Antibody Fv edits against a Moorella thermoacetica DUF2922 domain-containing protein

Target, the DUF2922 domain-containing protein: MPTKRLELIFQNAAGRRTTLVIQEPRENLTEADVRAAMDLILARNIFTSPGGDLTAITGARIVTRDVTDIIAS

Starting Fv, numbered sequentially along each chain: VH: EVQLVESGGGLVQPGGSLRLSCAASGFTFDSYEIHWVRQAPGKGLEWVGAIIPVVGLANYADSVKGRFTISADTSKNTAYLQMNSLRAEDTAVYYCARVADGDDHNAFSYWGQGTLVTVSS VL: DIQMTQSPSSLSASVGDRVTITCRASQVIDINLAWYQQKPGKAPKLLIYAADKLQSGVPSRFSGSGSGTDFTLTISSLQPEDFATYYCQQYSKGPRTFGQGTKVEIK

The predicted pose of the binder on its target:
């Protein structure tokens, strides 16, 4: 079965990217759901990074990993 | 009206596990993060962690990271605190809390009544 | 982490007294400071947010002041129902941290 993770990508105060990862996100997430969560993260100061507070949304994506064995072990 | 109700506290031995619930009502659950705050008997308040239920993202205080897991079930408007590898210093009343309505301010306007966890040999 | 230091740790006072409690942050937190009241066996109750804003339903004898690192909660005329423990909390940066508390007792 393919595995999935949700990556929430922010800019921090140092101008660098910081990614927060959710493993096996629920299937019915919409862009609105994800944007609302990211807006909360910026407004509530729940998370920080080595480069300081998170300051802006850069993006969000679902990363899917699918492995097909060509030679089964 | 906004209500938060904790449950699941009790007596547990060191090394044991316990799951607490925070049942929420009177607001749109996915619009707010839920915080956990604890208070050891006769001591002050300590932030434990928080969850953003809409995406299931949680963060934790260093004192509990790796041992506690916060989750949420949006269909039940409930957050959970799974506590594993419990220690005597985890003995506390556990509260859930929420910030003010909308974007007014970020202090904790709403608190549950708390549930007591006692970790004793 | 931002350390919050309250002073005093406890005090004894009579009904009608003016009570002043201070809170100092180890880093600048601007006005992101709350005060809570807690009575035995009860959850904390929000009194003041944004350093000086009174929460709805809180009596006007409570007031807050300060910005940056030094903050004060004042009770202008202590009432019998005000005997409690008071906590400051910063919400400027994670993790949110509380002062150790100030117990206000009847003299």
């Amino acid at each position: 079965m393919p595995t999935k993770r949700l990556e929430l990508i922010f800019q921090n105060a140092a101008g660098r990217r910081t990614t927060l990862v959710i493993q096996e996100p629920r299937e019915n997430l919409t862009e609105a759901d994800v944007r609302a969560a990211m807006d909360l993260i910026l407004a509530r100061n729940i998370f920080t990074s080595p480069g300081g507070d998170l300051t802006a949304i850069t993006g969000a994506r679902i990363v899917t990993r699918d492995v097909t064995d060509i030679i089964a072990s | 009206e906004v209500q938060l109700v904790e449950s699941g506290g009790g007596l547990v031995q060191p090394g044991g596990s316990l799951r607490l619930s925070c049942a929420a009502s009177g607001f749109t659950f996915d619009s707010y993060e839920i915080h956990w705050v604890r208070q050891a008997p006769g001591k002050g308040l300590e932030w434990v962690g928080a969850i953003i239920p809409v995406v299931g993202l949680a963060n934790y205080a260093d004192s509990v990271k790796g041992r506690f897991t916060i989750s949420a079930d949006t269909s039940k408007n409930t957050a959970y605190l799974q506590m594993n590898s419990l220690r005597a210093e985890d003995t506390a009343v556990y509260y859930c809390a929420r910030v003010a309505d909308g974007d007014d301010h970020n202090a904790f306007s709403y608190w549950g009544q708390g549930t007591l966890v006692t970790v004793s040999s | 982490d931002i350390q919050m230091t309250q002073s005093p740790s406890s005090l004894s006072a009579s009904v009608g007294d003016r009570v002043t409690i201070t809170c100092r942050a180890s880093q600048v937190i601007d006005i992101n400071l709350a005060w809570y009241q807690q009575k035995p066996g009860k959850a904390p109750k929000l009194l003041i947010y944004a350093a000086d804003k009174l929460q709805s339903g809180v009596p006007s004898r409570f007031s807050g002041s300060g910005s940056g690192t030094d903050f004060t909660l004042t009770i202008s005329s202590l009432q019998p129902e005000d005997f409690a423990t008071y906590y400051c909390q910063q919400y400027s940066k994670g993790p949110r941290t509380f002062g150790q508390g100030t117990k206000v007792e009847i003299k």

All structures and binding changes here are computed predictions, not lab measurements.

1. Our model estimates that heavy D103L + light G94A boosts binding. In CDR-L3, G94 makes a backbone hydrogen bond with target N45, while A94 instead rests against target I46 and F47, a hydrophobic loop surface that suits a methyl group. In CDR-H3, position 103 goes from no stable contact to grazing target R44. Either edit could be responsible, and both carry forward.

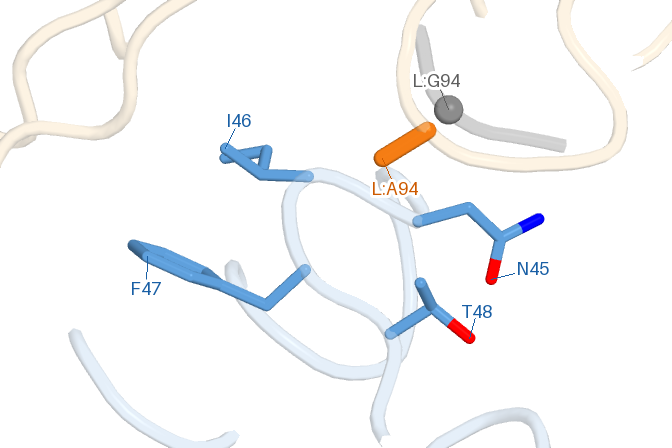
Light G94A beside target N45, I46, F47 and T48, with the old side chain gray, the new one orange and target residues blue. Throughout, dashed lines are the polar contacts of just the one model drawn; the text follows the consensus of the predictions, so the two can differ.

2. For heavy G56M, predicted affinity is about level with the best design so far. This CDR-H2 position only brushes target I22 as either glycine or methionine, so the added side chain seems to find little to hold. Heavy E33 and I52 also lose contact with target L40. Glycine stays.

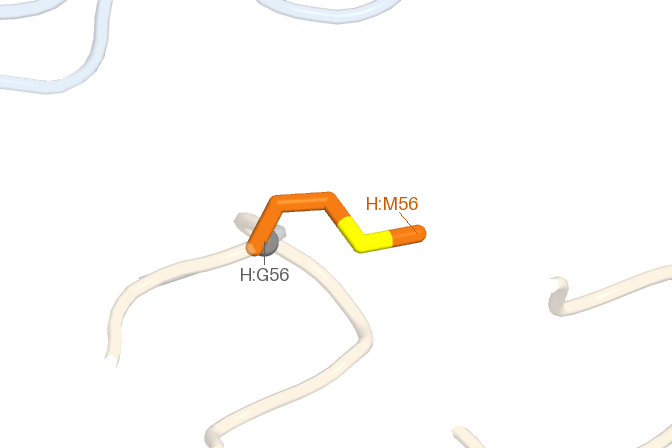
Heavy G56M, with no target residue close enough to draw.

3. With light I31T + K93S, the binder is expected to bind more tightly. Position 31, in CDR-L1, has no stable target contact either way. In CDR-L3, the long, flexible K93 only skims target N45 and D53, whereas serine hydrogen-bonds to D53. A short hydroxyl is a plausible partner for that carboxylate, though neither edit is tested alone. Both are kept.

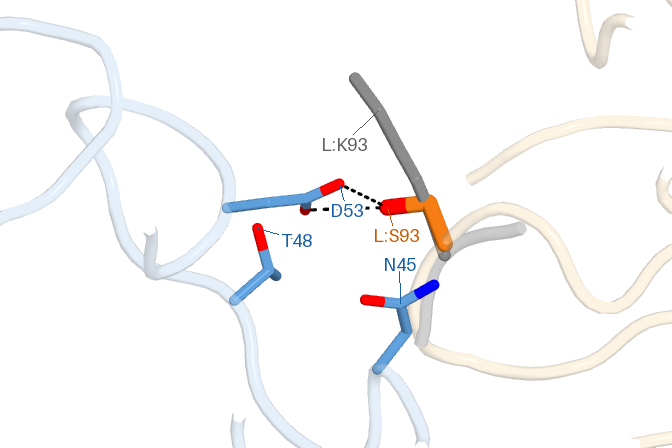
Light K93S near target N45, T48 and D53.

4. The model suggests that heavy E33D + light S93K leaves binding about unchanged. In CDR-H1, aspartate preserves glutamate's salt bridge to target R44 and its contact with R44 and I46. Light K93 replaces serine's hydrogen bond to target D53 with a salt bridge. Heavy H35 and A50 also reach target I46, and heavy L57 reaches I41. Both substitutions preserve their polar pairings, which may explain the tie. Neither is adopted.

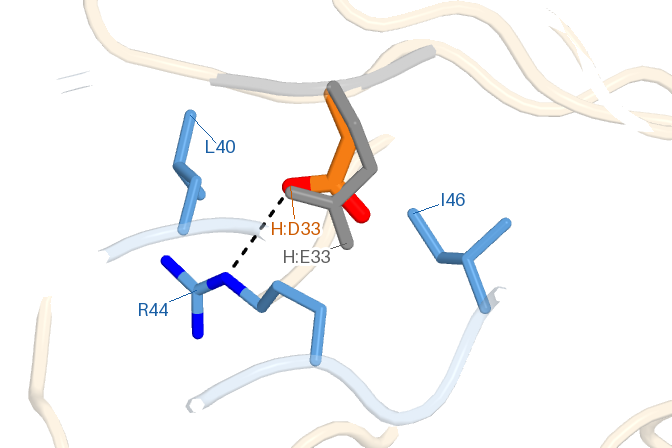
Heavy E33D with target L40, R44 and I46.

5. For heavy S31V + V99Y, predicted affinity falls far below the best design so far. CDR-H1 position 31 remains peripheral, and CDR-H3 position 99 lies against target R44 as either residue. Despite some new contacts elsewhere, heavy I52 loses target I46, light S93 loses its bond to D53, and light A94 loses F47. The bulky tyrosine may shift how the Fv sits, but this pair cannot prove it.

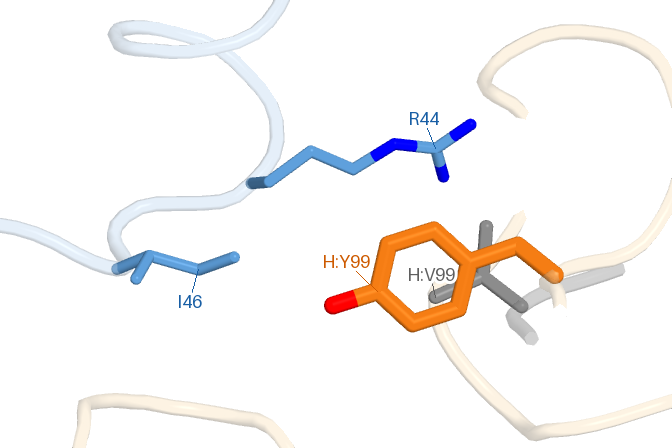
Heavy V99Y next to target R44 and I46.

6. With light S93Y, the binder is expected to bind less tightly. Tyrosine leans on target D53 without making serine's hydrogen bond. Its hydroxyl sits at the end of a rigid ring, probably badly placed for the carboxylate. Serine stays.

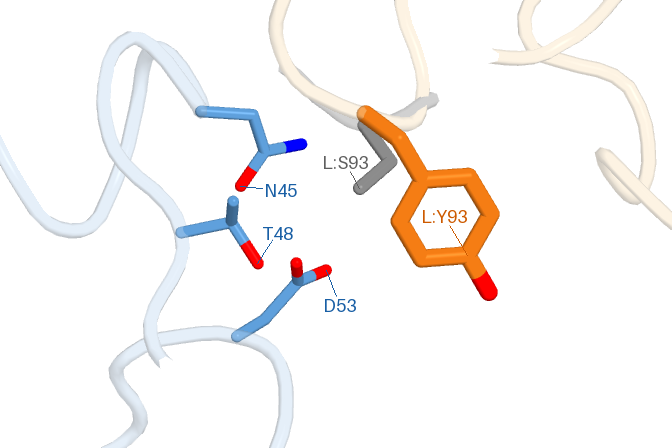
Light S93Y near target N45, T48 and D53.

7. Our model estimates that heavy S31M makes little difference to binding. Serine skims target L40 and R44, and methionine skims only L40. Extra hydrophobic surface apparently earns nothing this far out on the rim, so the edit is dropped.

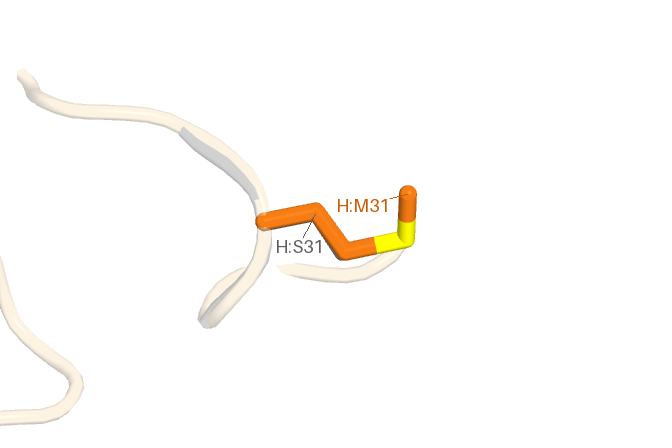
Heavy S31M, with no target residue near enough to show.

8. For heavy I52P + V55L, predicted affinity drops relative to the best design so far. In CDR-H2, I52 covers target A37, I41 and I46, but proline retains only I46. L55 extends valine's contacts with target L6 and A37 to L8, I22 and L29. Meanwhile heavy V54 comes away from target D33 and A37, and light A94 from I46. Leucine's wider reach does not rescue the pair, perhaps because the loop loses much of its hold on the target helix.

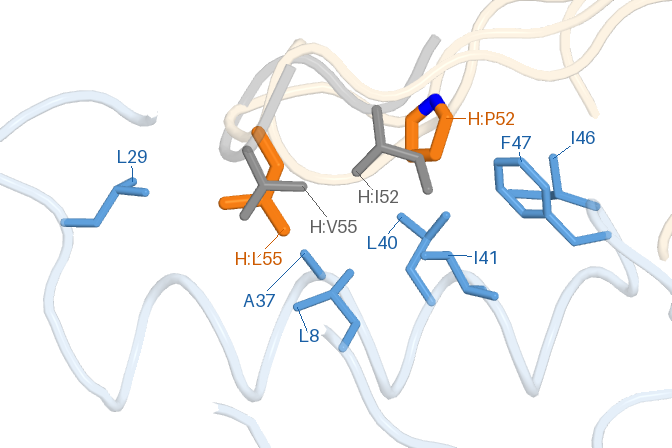
Heavy I52P + V55L among target L8, L29, A37, L40, I41, I46 and F47.

9. With heavy L103M, the binder is expected to bind about as tightly. Both side chains just graze target A43 and R44, so exchanging one hydrophobic residue for another changes little at this edge. Leucine remains.

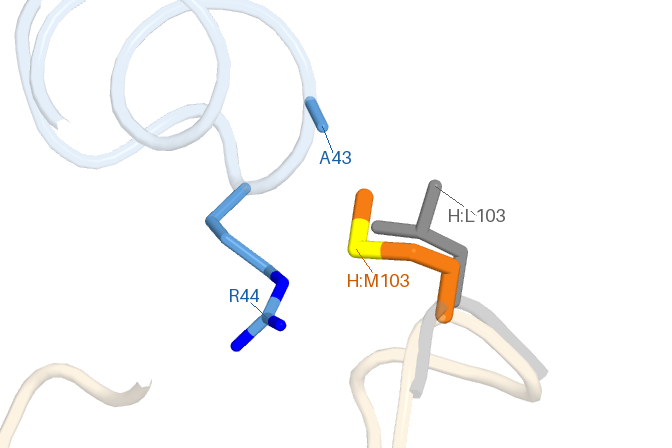
Heavy L103M beside target A43 and R44.

10. The model estimates that heavy A100P strengthens binding. Alanine has no stable target contact, while the proline backbone hydrogen-bonds to target R44, as does the backbone of heavy H105 now. Proline restricts backbone motion and may hold CDR-H3 in a shape that receives the arginine. Light Y91 gains a backbone bond to target N45, and light A94 trades I46 for T48. The gain comes despite heavy E33 losing its salt bridge to R44. P100 carries forward.

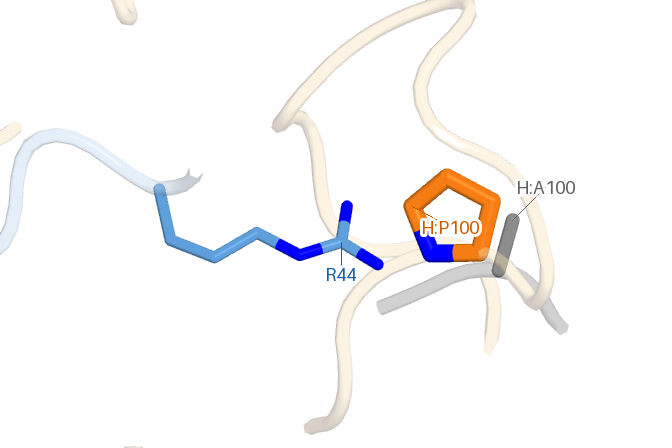
Heavy A100P with target R44.

11. For heavy V55T + L57I, predicted affinity is lower than for the best design so far. The more polar threonine keeps target A37 but loses L6. Isoleucine, branching closer to the backbone than leucine, keeps target I22 and F47 but loses L20. Heavy V54 also leaves target A37. Thinner hydrophobic coverage by CDR-H2 is the likely cost, although the two edits cannot be separated.

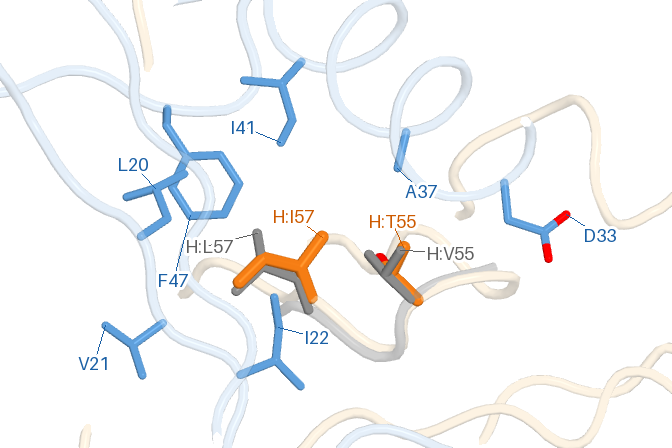
Heavy V55T + L57I facing target L20, V21, I22, D33, A37, I41 and F47.

12. With heavy N106F, the binder is expected to bind much less tightly. This CDR-H3 asparagine hydrogen-bonds to target R44 and the backbone of A43. Phenylalanine touches both but cannot make those bonds, and the backbones of heavy P100, G102 and H105 also release R44. Salt bridges from heavy D30 to target R26 and heavy E33 to R44 do not compensate. The amide appears to organize the loop around the arginine.

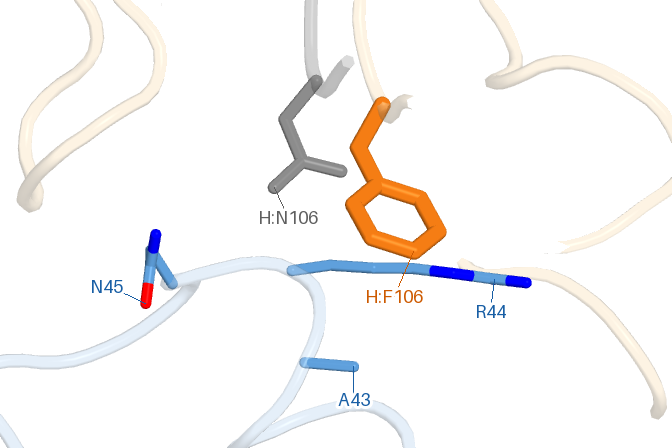
Heavy N106F against target A43, R44 and N45.

13. Our model estimates that heavy D101N + G102E weakens binding. D101 brushes target R44 and G102 bonds to it through the backbone, but neither replacement makes a stable contact. Heavy D30 gains a salt bridge to target R26, to no net benefit. CDR-H3 may need glycine's conformational freedom, or the acid at position 101, and this pair does not tell us which.

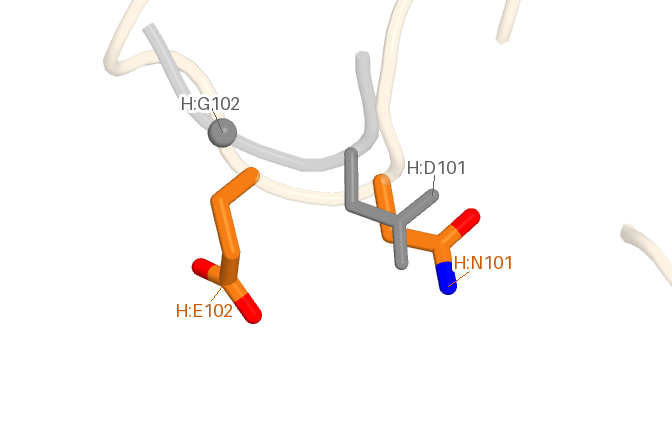
Heavy D101N + G102E, with no target residue within drawing range.

14. For heavy S31G, predicted affinity roughly matches the best design so far. Serine and glycine both make only glancing contact with target L40. Together with the methionine result, this suggests the side chain contributes little. Serine is retained.

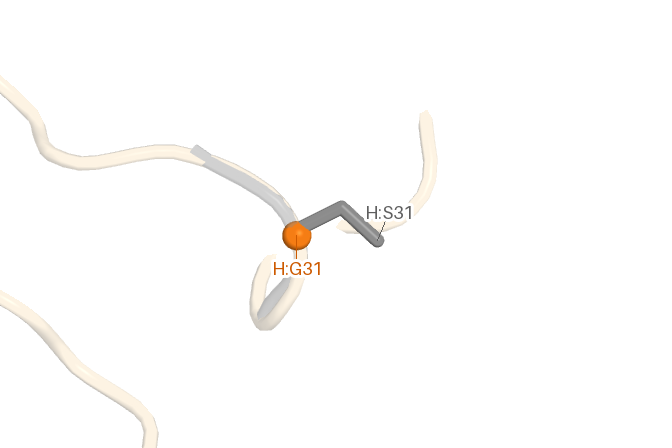
Heavy S31G, with no target residue close enough to appear.

15. With heavy E33Y, the binder is expected to bind far less tightly. Tyrosine adds target L40 and F47 to glutamate's contacts with R44 and I46. However, heavy I52 loses target I46, and the hydrogen bonds from light Y91 to target N45 and light S93 to D53 disappear. The ring may crowd its neighbours, and it also removes a negative charge near R44.

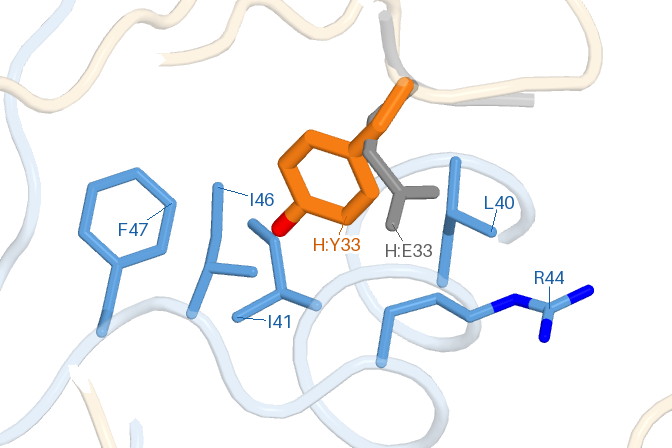
Heavy E33Y among target L40, I41, R44, I46 and F47.

16. The model estimates that heavy L57N sharply reduces binding. Leucine fits against target L20, I22 and F47, whereas asparagine reaches only I22 and F47. Placing an amide in this hydrophobic patch probably costs it hydrogen bonds to water and offers none in return.

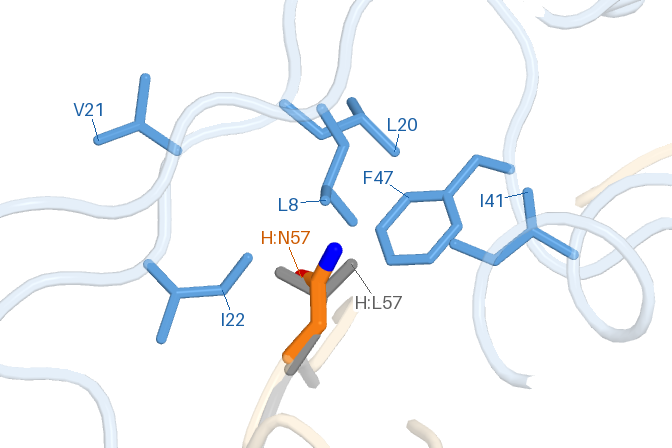
Heavy L57N facing target L8, L20, V21, I22, I41 and F47.

17. For heavy N106V + light A94V, predicted affinity is far below the best design so far. Heavy V106 still touches target R44, but asparagine's hydrogen bonds vanish, along with the backbone bonds from heavy P100, G102 and H105. Light V94 keeps target F47 and exchanges T48 for N45 and I46. The resemblance to heavy N106F points toward the lost amide, though the light edit may contribute.

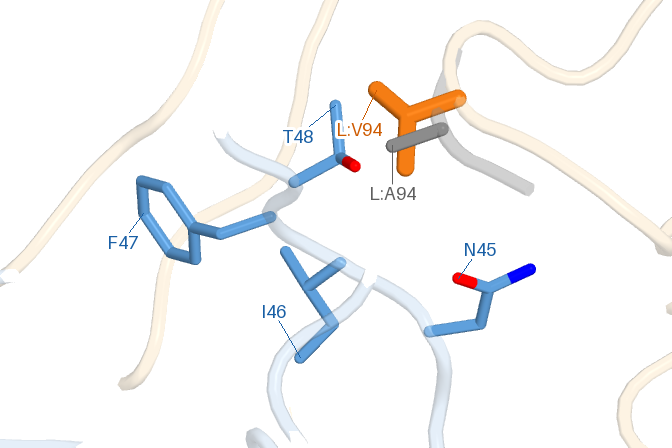
Light A94V beside target N45, I46, F47 and T48.

18. With heavy L57Y, the binder is expected to bind much less tightly. Tyrosine keeps target L20 and I22 but loses F47. Light Y91, S93 and A94 also let go of target N45, D53 and T48, respectively. Heavy V55 and L103 gain contacts, but the larger ring seems to unsettle CDR-L3's hold on the target loop. Leucine stays.

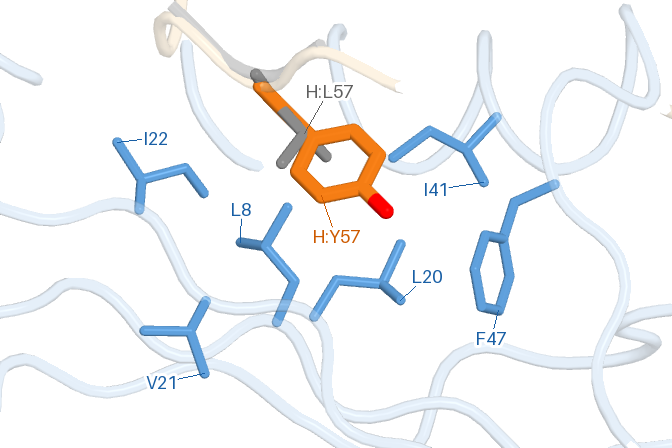
Heavy L57Y facing target L8, L20, V21, I22, I41 and F47.

The best design overall is variant 10, carrying heavy A100P + D103L and light I31T + K93S + G94A. It has a confidently modelled interface and is predicted to bind far better than the start.

Final sequence: VH: EVQLVESGGGLVQPGGSLRLSCAASGFTFDSYEIHWVRQAPGKGLEWVGAIIPVVGLANYADSVKGRFTISADTSKNTAYLQMNSLRAEDTAVYYCARVPDGLDHNAFSYWGQGTLVTVSS VL: DIQMTQSPSSLSASVGDRVTITCRASQVIDTNLAWYQQKPGKAPKLLIYAADKLQSGVPSRFSGSGSGTDFTLTISSLQPEDFATYYCQQYSSAPRTFGQGTKVEIK

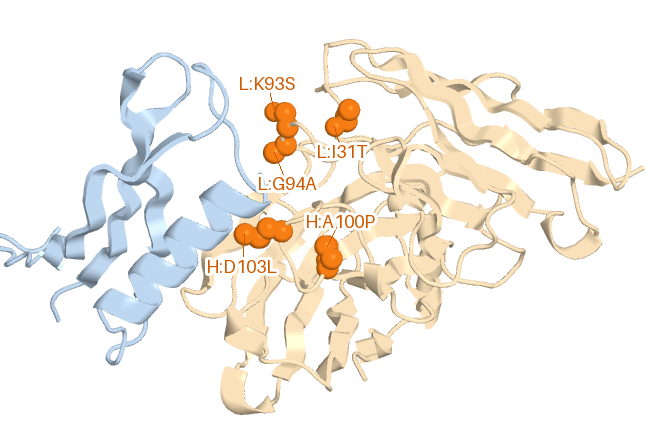
The final complex, with the target pale blue, the binder pale orange and side chains that differ from the start as orange spheres.

Around target R44, the predictions favor a hydrogen-bonding cradle: the amide of heavy N106, supported by the backbones of heavy P100, G102 and H105. Proline at 100 is the only gain traced to a single edit. Hydrophobic replacements at 106 fare badly even when heavy E33 regains its salt bridge.

For the hydrophobic surface of target L6, L20, I22, A37, I41, I46 and F47, they favor aliphatic CDR-H2 residues: heavy I52, V54, V55 and especially L57, where both an amide and an aromatic ring are costly. Along the target loop at N45 to T48 and D53, they favor a compact CDR-L3, with alanine at light 94 and a polar partner for D53 at light 93, such as serine.

Heavy 31, 56 and 103 tolerate the single swaps tried but gain nothing from them. Avoid tyrosine at heavy 33, heavy 57 and light 93, and probably at heavy 99. On this target, the predictions favor preserving the existing fit and hydrogen bonds over adding bulk for extra contact.